Binder design against an inosine/uridine-preferring nucleoside hydrolase domain-containing protein

The target was an inosine/uridine-preferring nucleoside hydrolase domain-containing protein from Eubacteriales, possibly a single domain of it. Its site comprised a largely hydrophobic helical surface, neighbouring loops and a strand near the N-terminus.

Target sequence: MFLIWLGGHSFLSKDNKEFNFKQDIQAVRTVFESKVKLTIIPCKNVASNLRTSIYELEHFLKGKSELCDYLCQRFYNDRIYGIKERRVIWDISVIAYMVNKEWFETEEISCPNINDDTSYETTENNHNITVVNYLNVDKIYKDLFKKLGEN

Starting binder, a 63-residue minibinder: EMEELTIETAEEKLKELMESDDESVFNQILAVAGIIEVLKERNIEIRAKLNPGGSMIIEAEEE

This is the structural model for those sequences.
């Protein structure tokens, strides 16, 4: 059994200001304290590199299936972003790590303590966890588009 | 808070997400579609929590 967690803007950020964050802190502590085999994929500077564009999606997916056409259309119609803007597809990082760990570079660290202000406190006294520090965007997207377009 | 995803429940989740007018769910739609492909390829139990706006947790056990 292993656990993969996408989270990490909280590694470097102290911007949590809402009541809901206190519940999020306890959930994070529960995961870290569980001693399950844990891999963290940081959002900032790691998962944030997973950018794609409508042009890329259409090139690989358009016409391949009803789902693929839906994905292209949904991406195109999104009013949060302009048509030409790339966007980050954060959550696929977790699936990609599960599919092939060779697309990632990792390091082992002692599990940090979590301060009440949501910051991490580094230590050498806890069990080890895995942290991703690099992912191969091209290989991840190539595999994803192949799986979606050929199935 | 964590859901077990089988091919059937993941397909139901995908349909639910595709019916949403919320423009922020695209990442989850793509992630659930990817999970379905993994479930077709591997004998694996997957449990997931999908949060809008970027945090995702997967717990997996391969048989």
């Amino acid at each position: 059994m292993f656990l993969i967690w996408l989270g990490g803007h909280s590694f470097l950020s102290k911007d949590n200001k809402e009541f809901n964050f206190k519940q999020d802190i306890q959930a994070v502590r529960t995961v870290f304290e569980s001693k399950v085999k844990l891999t963290i994929i940081p959002c900032k500077n790691v998962a944030s590199n997973l950018r794609t564009s409508i042009y890329e999606l259409e090139h690989f997916l358009k016409g391949k299936s009803e789902l693929c056409d839906y994905l292209c259309q949904r991406f195109y119609n999104d009013r949060i972003y302009g048509i030409k803007e790339r966007r980050v597809i954060w959550d696929i990082s977790v699936i990609a790590y599960m599919v092939n760990k060779e697309w990632f570079e990792t390091e082992e660290i002692s599990c940090p303590n979590i301060n009440d202000d949501t910051s991490y406190e580094t230590t050498e006294n806890n069990h080890n966890i895995t942290v991703v520090n690099y992912l191969n965007v091209d290989k991840i997207y190539k595999d994803l588009f192949k799986k979606l377009g050929e199935n | 808070e964590m859901e077990e995803l089988t091919i059937e429940t993941a397909e139901e989740k995908l349909k639910e997400l595709m019916e949403s007018d919320d423009e922020s769910v695209f990442n989850q739609i793509l992630a659930v579609a990817g999970i379905i492909e993994v479930l077709k390829e591997r004998n694996i139990e997957i449990r997931a929590k999908l949060n809008p706006g970027g945090s995702m947790i997967i717990e997996a056990e391969e048989e």

The binder laid its second helix across the target's helices and paired its second strand with the target's strand. All structures and outcomes here are model-based predictions, untested by experiment. Each design made replacements in the best binder so far, called the working design, and was compared with it.

Design 1. R42E replaced the binder's Arg42, a loop residue that hydrogen-bonded to the backbone of target Met98. Introduced into this binder, it was a predicted setback for binding. Glu42 made no lasting contact, probably because a carboxylate cannot donate a hydrogen bond to a backbone carbonyl as arginine can. The starting binder remained the working design.

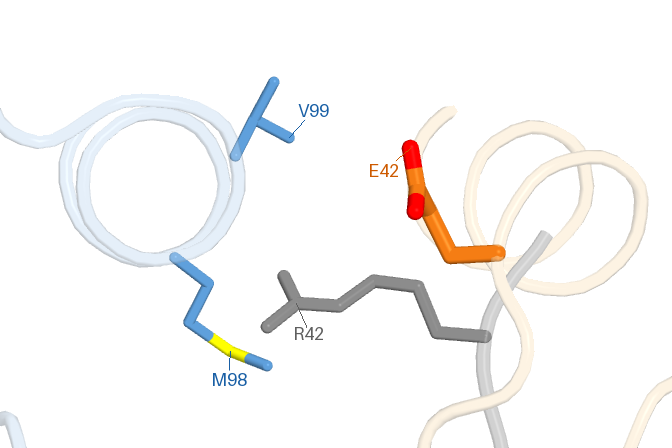
R42E near target Met98 and Val99, with the old side chain gray, the new one orange and target residues blue. These views use one predicted model apiece and draw its polar contacts as dashes; the discussion ignores those that don't recur across predictions.

Design 2. F26A removed the ring of Phe26, in the binder's second helix, which lay against target Leu71, Arg74, Phe75 and Ile89. With F26A, the binder was predicted to bind less tightly. Ala26 still reached Arg74 and Phe75 but lost the other two, suggesting that this hydrophobic patch needs a large side chain to cover it. Phe26 was kept.

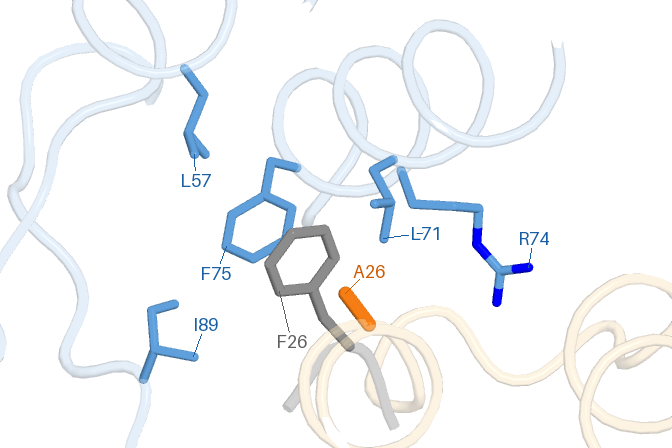
F26A with target Leu71, Arg74, Phe75 and Ile89.

Design 3. A31G took the methyl group from Ala31, which rested on target Asp91 from the same helix. The predicted verdict on this variant was that the change was inconsequential. Gly31 only grazed target Asp91 and Ile95, so the methyl group seemed to add little. The working design was unchanged.

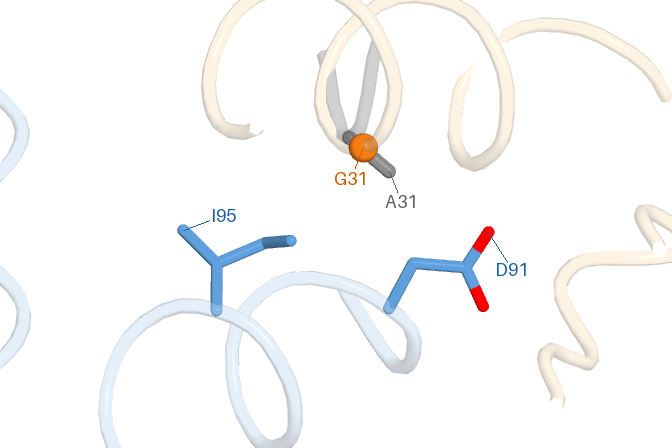
A31G with target Asp91 and Ile95.

Design 4. S20L replaced Ser20, in the loop between the binder's helices, whose backbone hydrogen-bonded to target Arg74. Introduced here, it was computed to be neutral for binding. Leu20 kept that bond and added no contact, as might be expected where only the main chain engages the target. It was not carried forward.

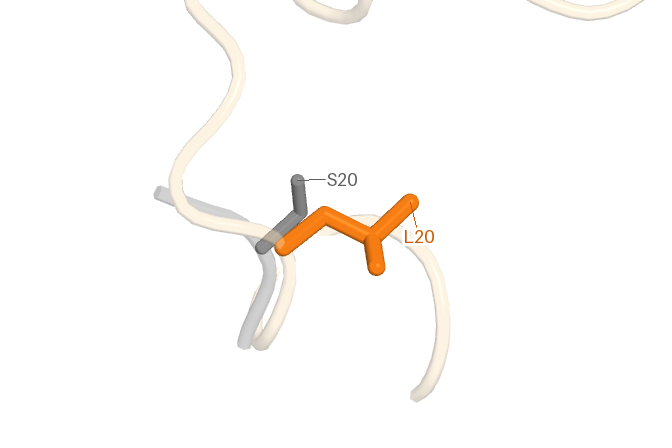
S20L, with no target residue near enough to be drawn.

Design 5. E23D shortened Glu23, at the start of the second helix, which touched target Asp78, Arg79 and Ile80 and hydrogen-bonded to the backbone of the last two. With E23D, the binder was predicted to bind about as tightly. Asp23 lost Ile80 but formed a salt bridge with Arg79, while staying near the like charge of Asp78. Gain and loss may have cancelled, and Glu23 stayed.

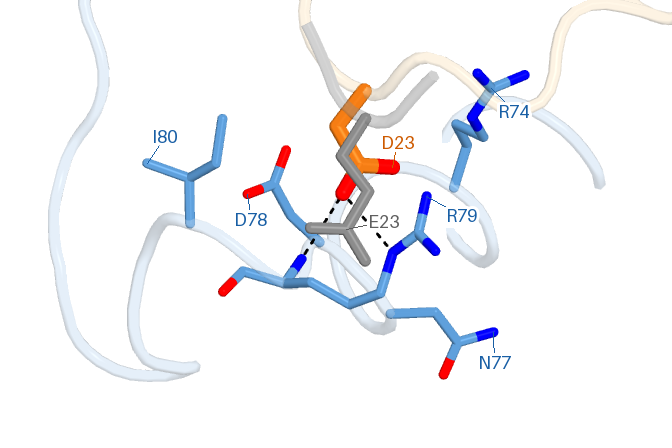
E23D with target Asp78, Arg79 and Ile80.

Design 6. I57L replaced Ile57, in the binder's second strand, which sat against target Leu3 and Trp5. The modelled effect was inconsequential. Leu57 met the same two residues, so either branching pattern seemed to suit this hydrophobic surface. The working design kept Ile57.

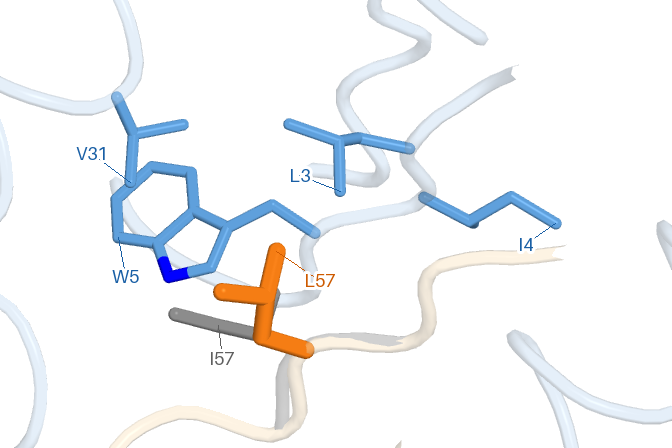
I57L with target Leu3, Trp5 and Val31.

Design 7. G54P replaced Gly54, in the loop before the second strand, which only brushed target Asp91. Introduced into this binder, it was a predicted improvement for binding. Pro54 nestled against target Cys43 and Trp90. Its ring supplied nonpolar surface where glycine had none, and may also have stiffened the loop. This became the working design.

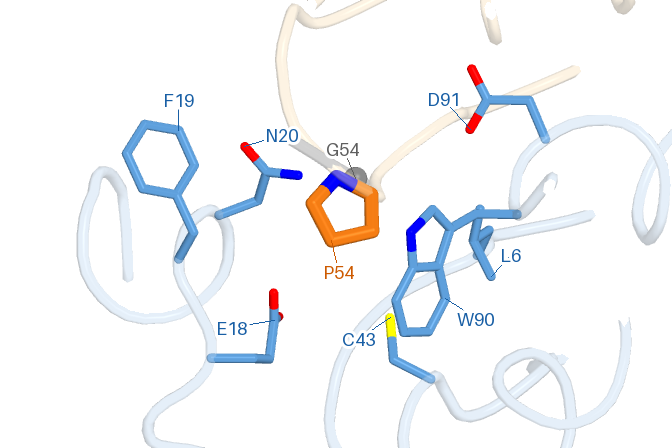
G54P with target Cys43, Trp90 and Asp91.

Design 8. G34Y put an aromatic side chain on the second helix at Gly34, which had scarcely reached target Ile95. With G34Y, the binder was predicted to bind more tightly. Tyr34 contacted target Ile92, Ile95, Ala96, Leu144 and Lys147, and hydrogen-bonded to Asp143. The ring apparently filled a vacant hydrophobic pocket while its hydroxyl found a partner at the rim. Tyr34 joined Pro54 in the working design.

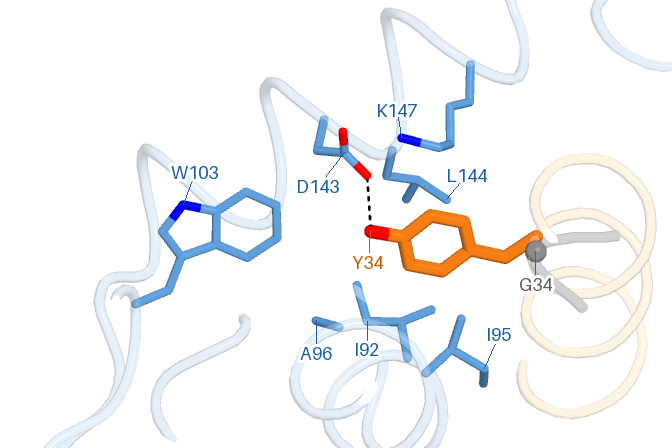
G34Y with target Ile92, Ile95, Ala96, Asp143, Leu144 and Lys147.

Design 9. M18W enlarged Met18, in the first helix, which lay on target Leu67 and Tyr70 and made a backbone hydrogen bond to the latter. The computed verdict was detrimental. Trp18 kept those contacts and added target Glu66, so the contacts alone did not explain the result. The rigid indole may have fitted less comfortably than flexible methionine, which was retained.

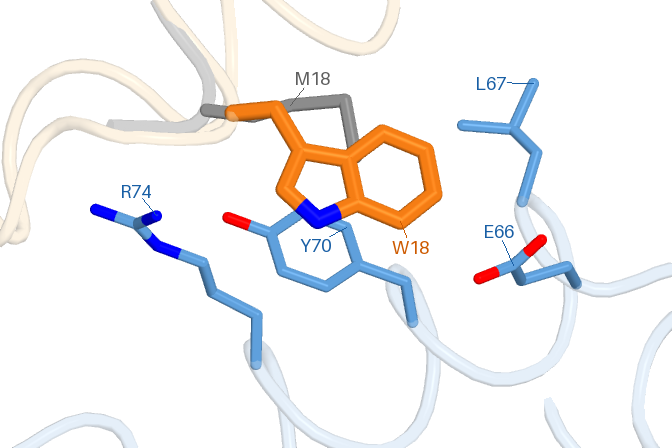
M18W with target Glu66, Leu67 and Tyr70.

Design 10. E23D, F26V and E59A were made together. The binder's Glu23 had engaged target Asp78, Arg79 and Ile80; Phe26 had covered target Leu71, Arg74, Phe75 and Ile89; and Glu59, in the second strand, had touched target Met1 and Leu3. The combination was a predicted setback. Asp23 formed salt bridges with Arg74 and Arg79, but Val26 lost Leu71 and Ile89, and Ala59 lost Leu3. The loss at position 26 echoed F26A, though neither F26V nor E59A was tested alone. None of the three was kept.

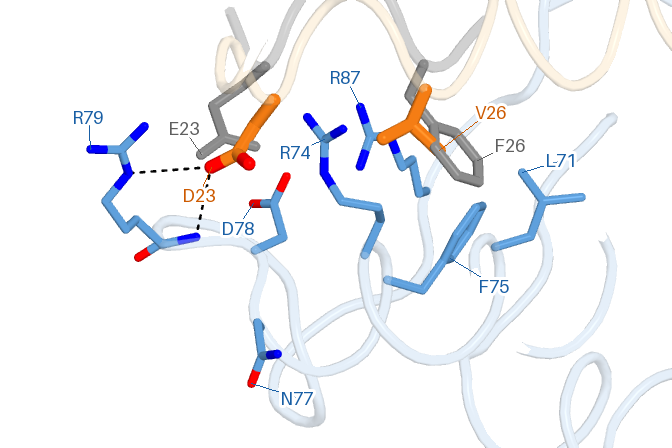
E23D and F26V with target Leu71, Arg74, Phe75, Asp78 and Arg79.

Design 11. L30I replaced Leu30, in the second helix, which touched target Leu71, Ile89 and Leu144. With L30I, the binder was expected to bind about as tightly. Ile30 held those contacts and also reached target Leu148, suggesting that either aliphatic side chain served this patch. Leu30 stayed.

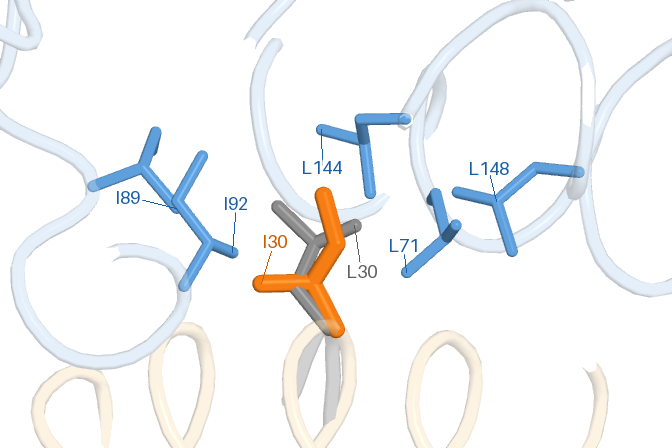
L30I with target Leu71, Ile89, Leu144 and Leu148.

Design 12. I58A trimmed Ile58, in the second strand, which paired through its backbone with target Ile4 and leaned on target Val94 and Ile95. The predicted verdict was beneficial. Ala58 kept the pairing but lost both side-chain contacts, while the binder's Ala60 gained one with target Met98. The smaller residue may have let the strand settle better, although the contacts did not establish this. Ala58 entered the working design.

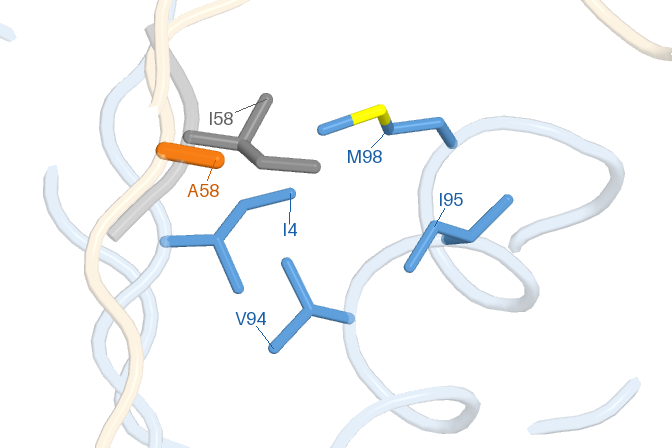
I58A with target Ile4, Val94, Ile95 and Met98.

Design 13. A31E placed an acid on the second helix, where Ala31 rested on target Asp91. Introduced into this binder, it was predicted to be a major setback. Glu31 touched target Ile89 and Asp91 and hydrogen-bonded to the latter's backbone, but brought two negative charges together. Since glycine had been tolerated here, repulsion and added bulk were the likely causes. Ala31 was kept.

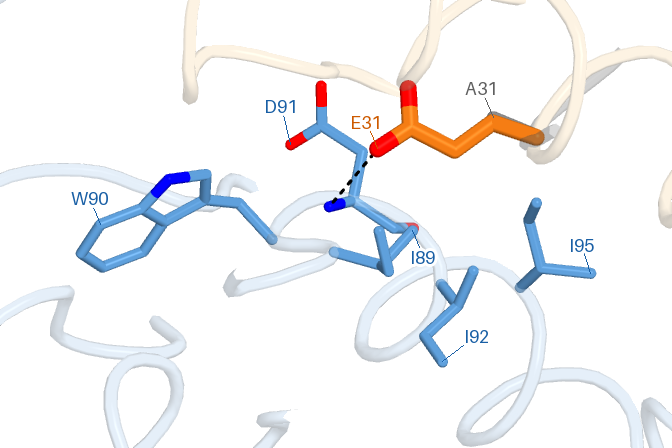
A31E with target Ile89 and Asp91.

Design 14. E19K, P54G and A58I were combined. The binder's Glu19, in the first helix, had no persistent target contact, Pro54 lay against target Cys43 and Trp90, and Ala58 paired with target Ile4. With these replacements, the binder was predicted to bind less tightly. Lys19 also found no partner, Gly54 lost the proline's contacts, and Ile58 again met target Val94 and Ile95. Undoing two earlier gains was a plausible cause, but the individual effects could not be separated. The working design stood.

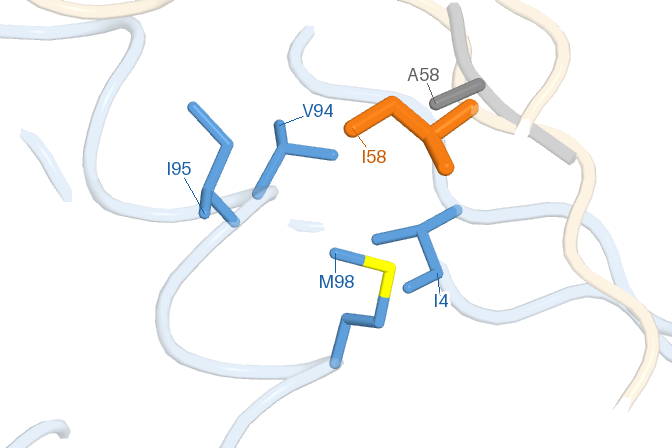
A58I with target Ile4, Val94, Ile95 and Met98.

Design 15. L50F, I57L and A60V altered both binder strands. Leu50 had only skimmed target Asp91, Ile57 lay on target Leu3 and Trp5, and Ala60 paired with target Phe2 while touching its side chain and target Met98. The computed verdict on the trio was beneficial. Phe50 made no stable target contact, Leu57 additionally reached target Val31, and Val60 kept alanine's partners. Fuller hydrophobic packing along the paired strand may have helped, but no single replacement could be credited, and I57L alone had earlier been neutral. All three were carried forward.

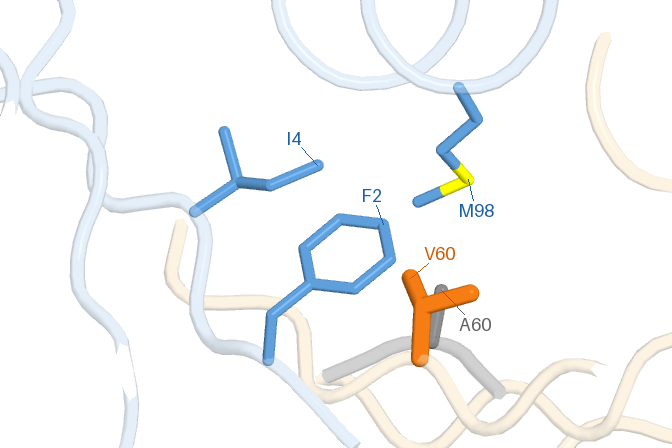
A60V with target Phe2, Ile4 and Met98.

Design 16. E59D shortened Glu59, which lay along target Met1 and Leu3 in the strand pairing. Introduced here, it was a predicted setback for binding. Asp59 kept both contacts, but the binder's Leu57 lost target Val31 and its Val60 no longer packed against target Phe2. Aspartate is a poor strand former and may have disturbed its neighbours. Glu59 was retained.

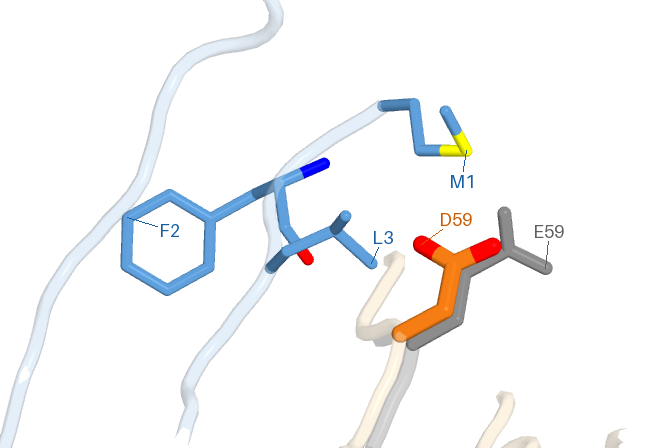
E59D with target Met1, Phe2 and Leu3.

Design 17. Y34K replaced the binder's Tyr34, which sat among target Ile92, Ile95, Ala96, Leu144 and Lys147 and hydrogen-bonded to target Asp143. With Y34K, the binder was predicted to bind far less tightly. Lys34 formed a salt bridge with Asp143 and still touched Ile95 and Leu144, but lost Ile92 and Ala96 and put its charge near Lys147. The salt bridge apparently could not make up for the missing ring and the repulsion. Tyr34 stayed.

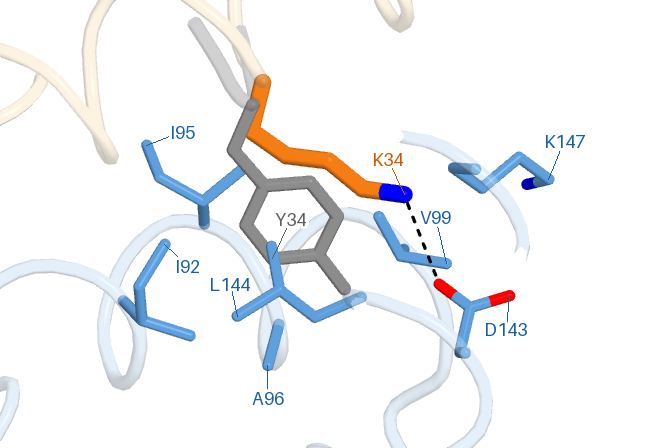
Y34K with target Ile92, Ile95, Ala96, Asp143, Leu144 and Lys147.

Design 18. S55Y enlarged Ser55, at the start of the second strand, which hydrogen-bonded to the backbone of target Leu6 and touched target Asn20. The modelled effect was detrimental. Tyr55 lost both interactions and met only target Gly7, probably because its hydroxyl lay too far from the main chain to take over serine's bond. It was not adopted.

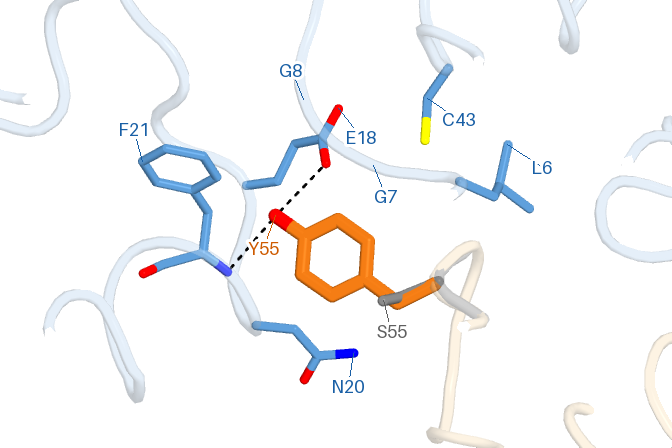
S55Y with target Leu6, Gly7 and Asn20.

The best binder overall was design 15, carrying G34Y, L50F, G54P, I57L, I58A and A60V. It was predicted to bind far better than the starting binder, and its interface was modelled with confidence.

Final sequence: EMEELTIETAEEKLKELMESDDESVFNQILAVAYIIEVLKERNIEIRAKFNPGPSMLAEVEEE

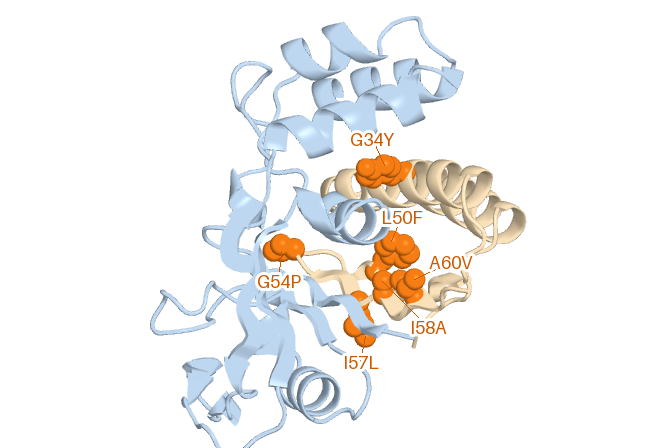
The final complex, with the target pale blue, the binder pale orange and the side chains that differ from the start as orange spheres.

For this target, the predictions favored a helix that covers the hydrophobic surface with well-matched side chains. They favored phenylalanine at binder position 26, over target Leu71 and Phe75, and leucine or isoleucine at 30. Position 34 did best with tyrosine, whose ring filled the pocket by target Ile92, Ile95 and Leu144 and whose hydroxyl reached target Asp143. Position 31, facing target Asp91, was best left small and uncharged, and arginine at 42 suited the backbone of target Met98.

Along the paired strand, the predictions favored proline at binder position 54 against target Cys43 and Trp90, serine at 55 to bond with target Leu6, isoleucine or leucine at 57, alanine at 58 and glutamate at 59. Val60 and Phe50 were supported only as part of a combination, while positions 20 and 23 tolerated the alternatives tried.

The replacements predicted to be most costly, and most worth avoiding, put a charge beside a like charge on the target: Glu31 near target Asp91 and Lys34 near target Lys147. The predictions also argued against shrinking the binder's Phe26, reversing the charge at 42, placing bulky aromatics at 18 or 55, and using aspartate at 59.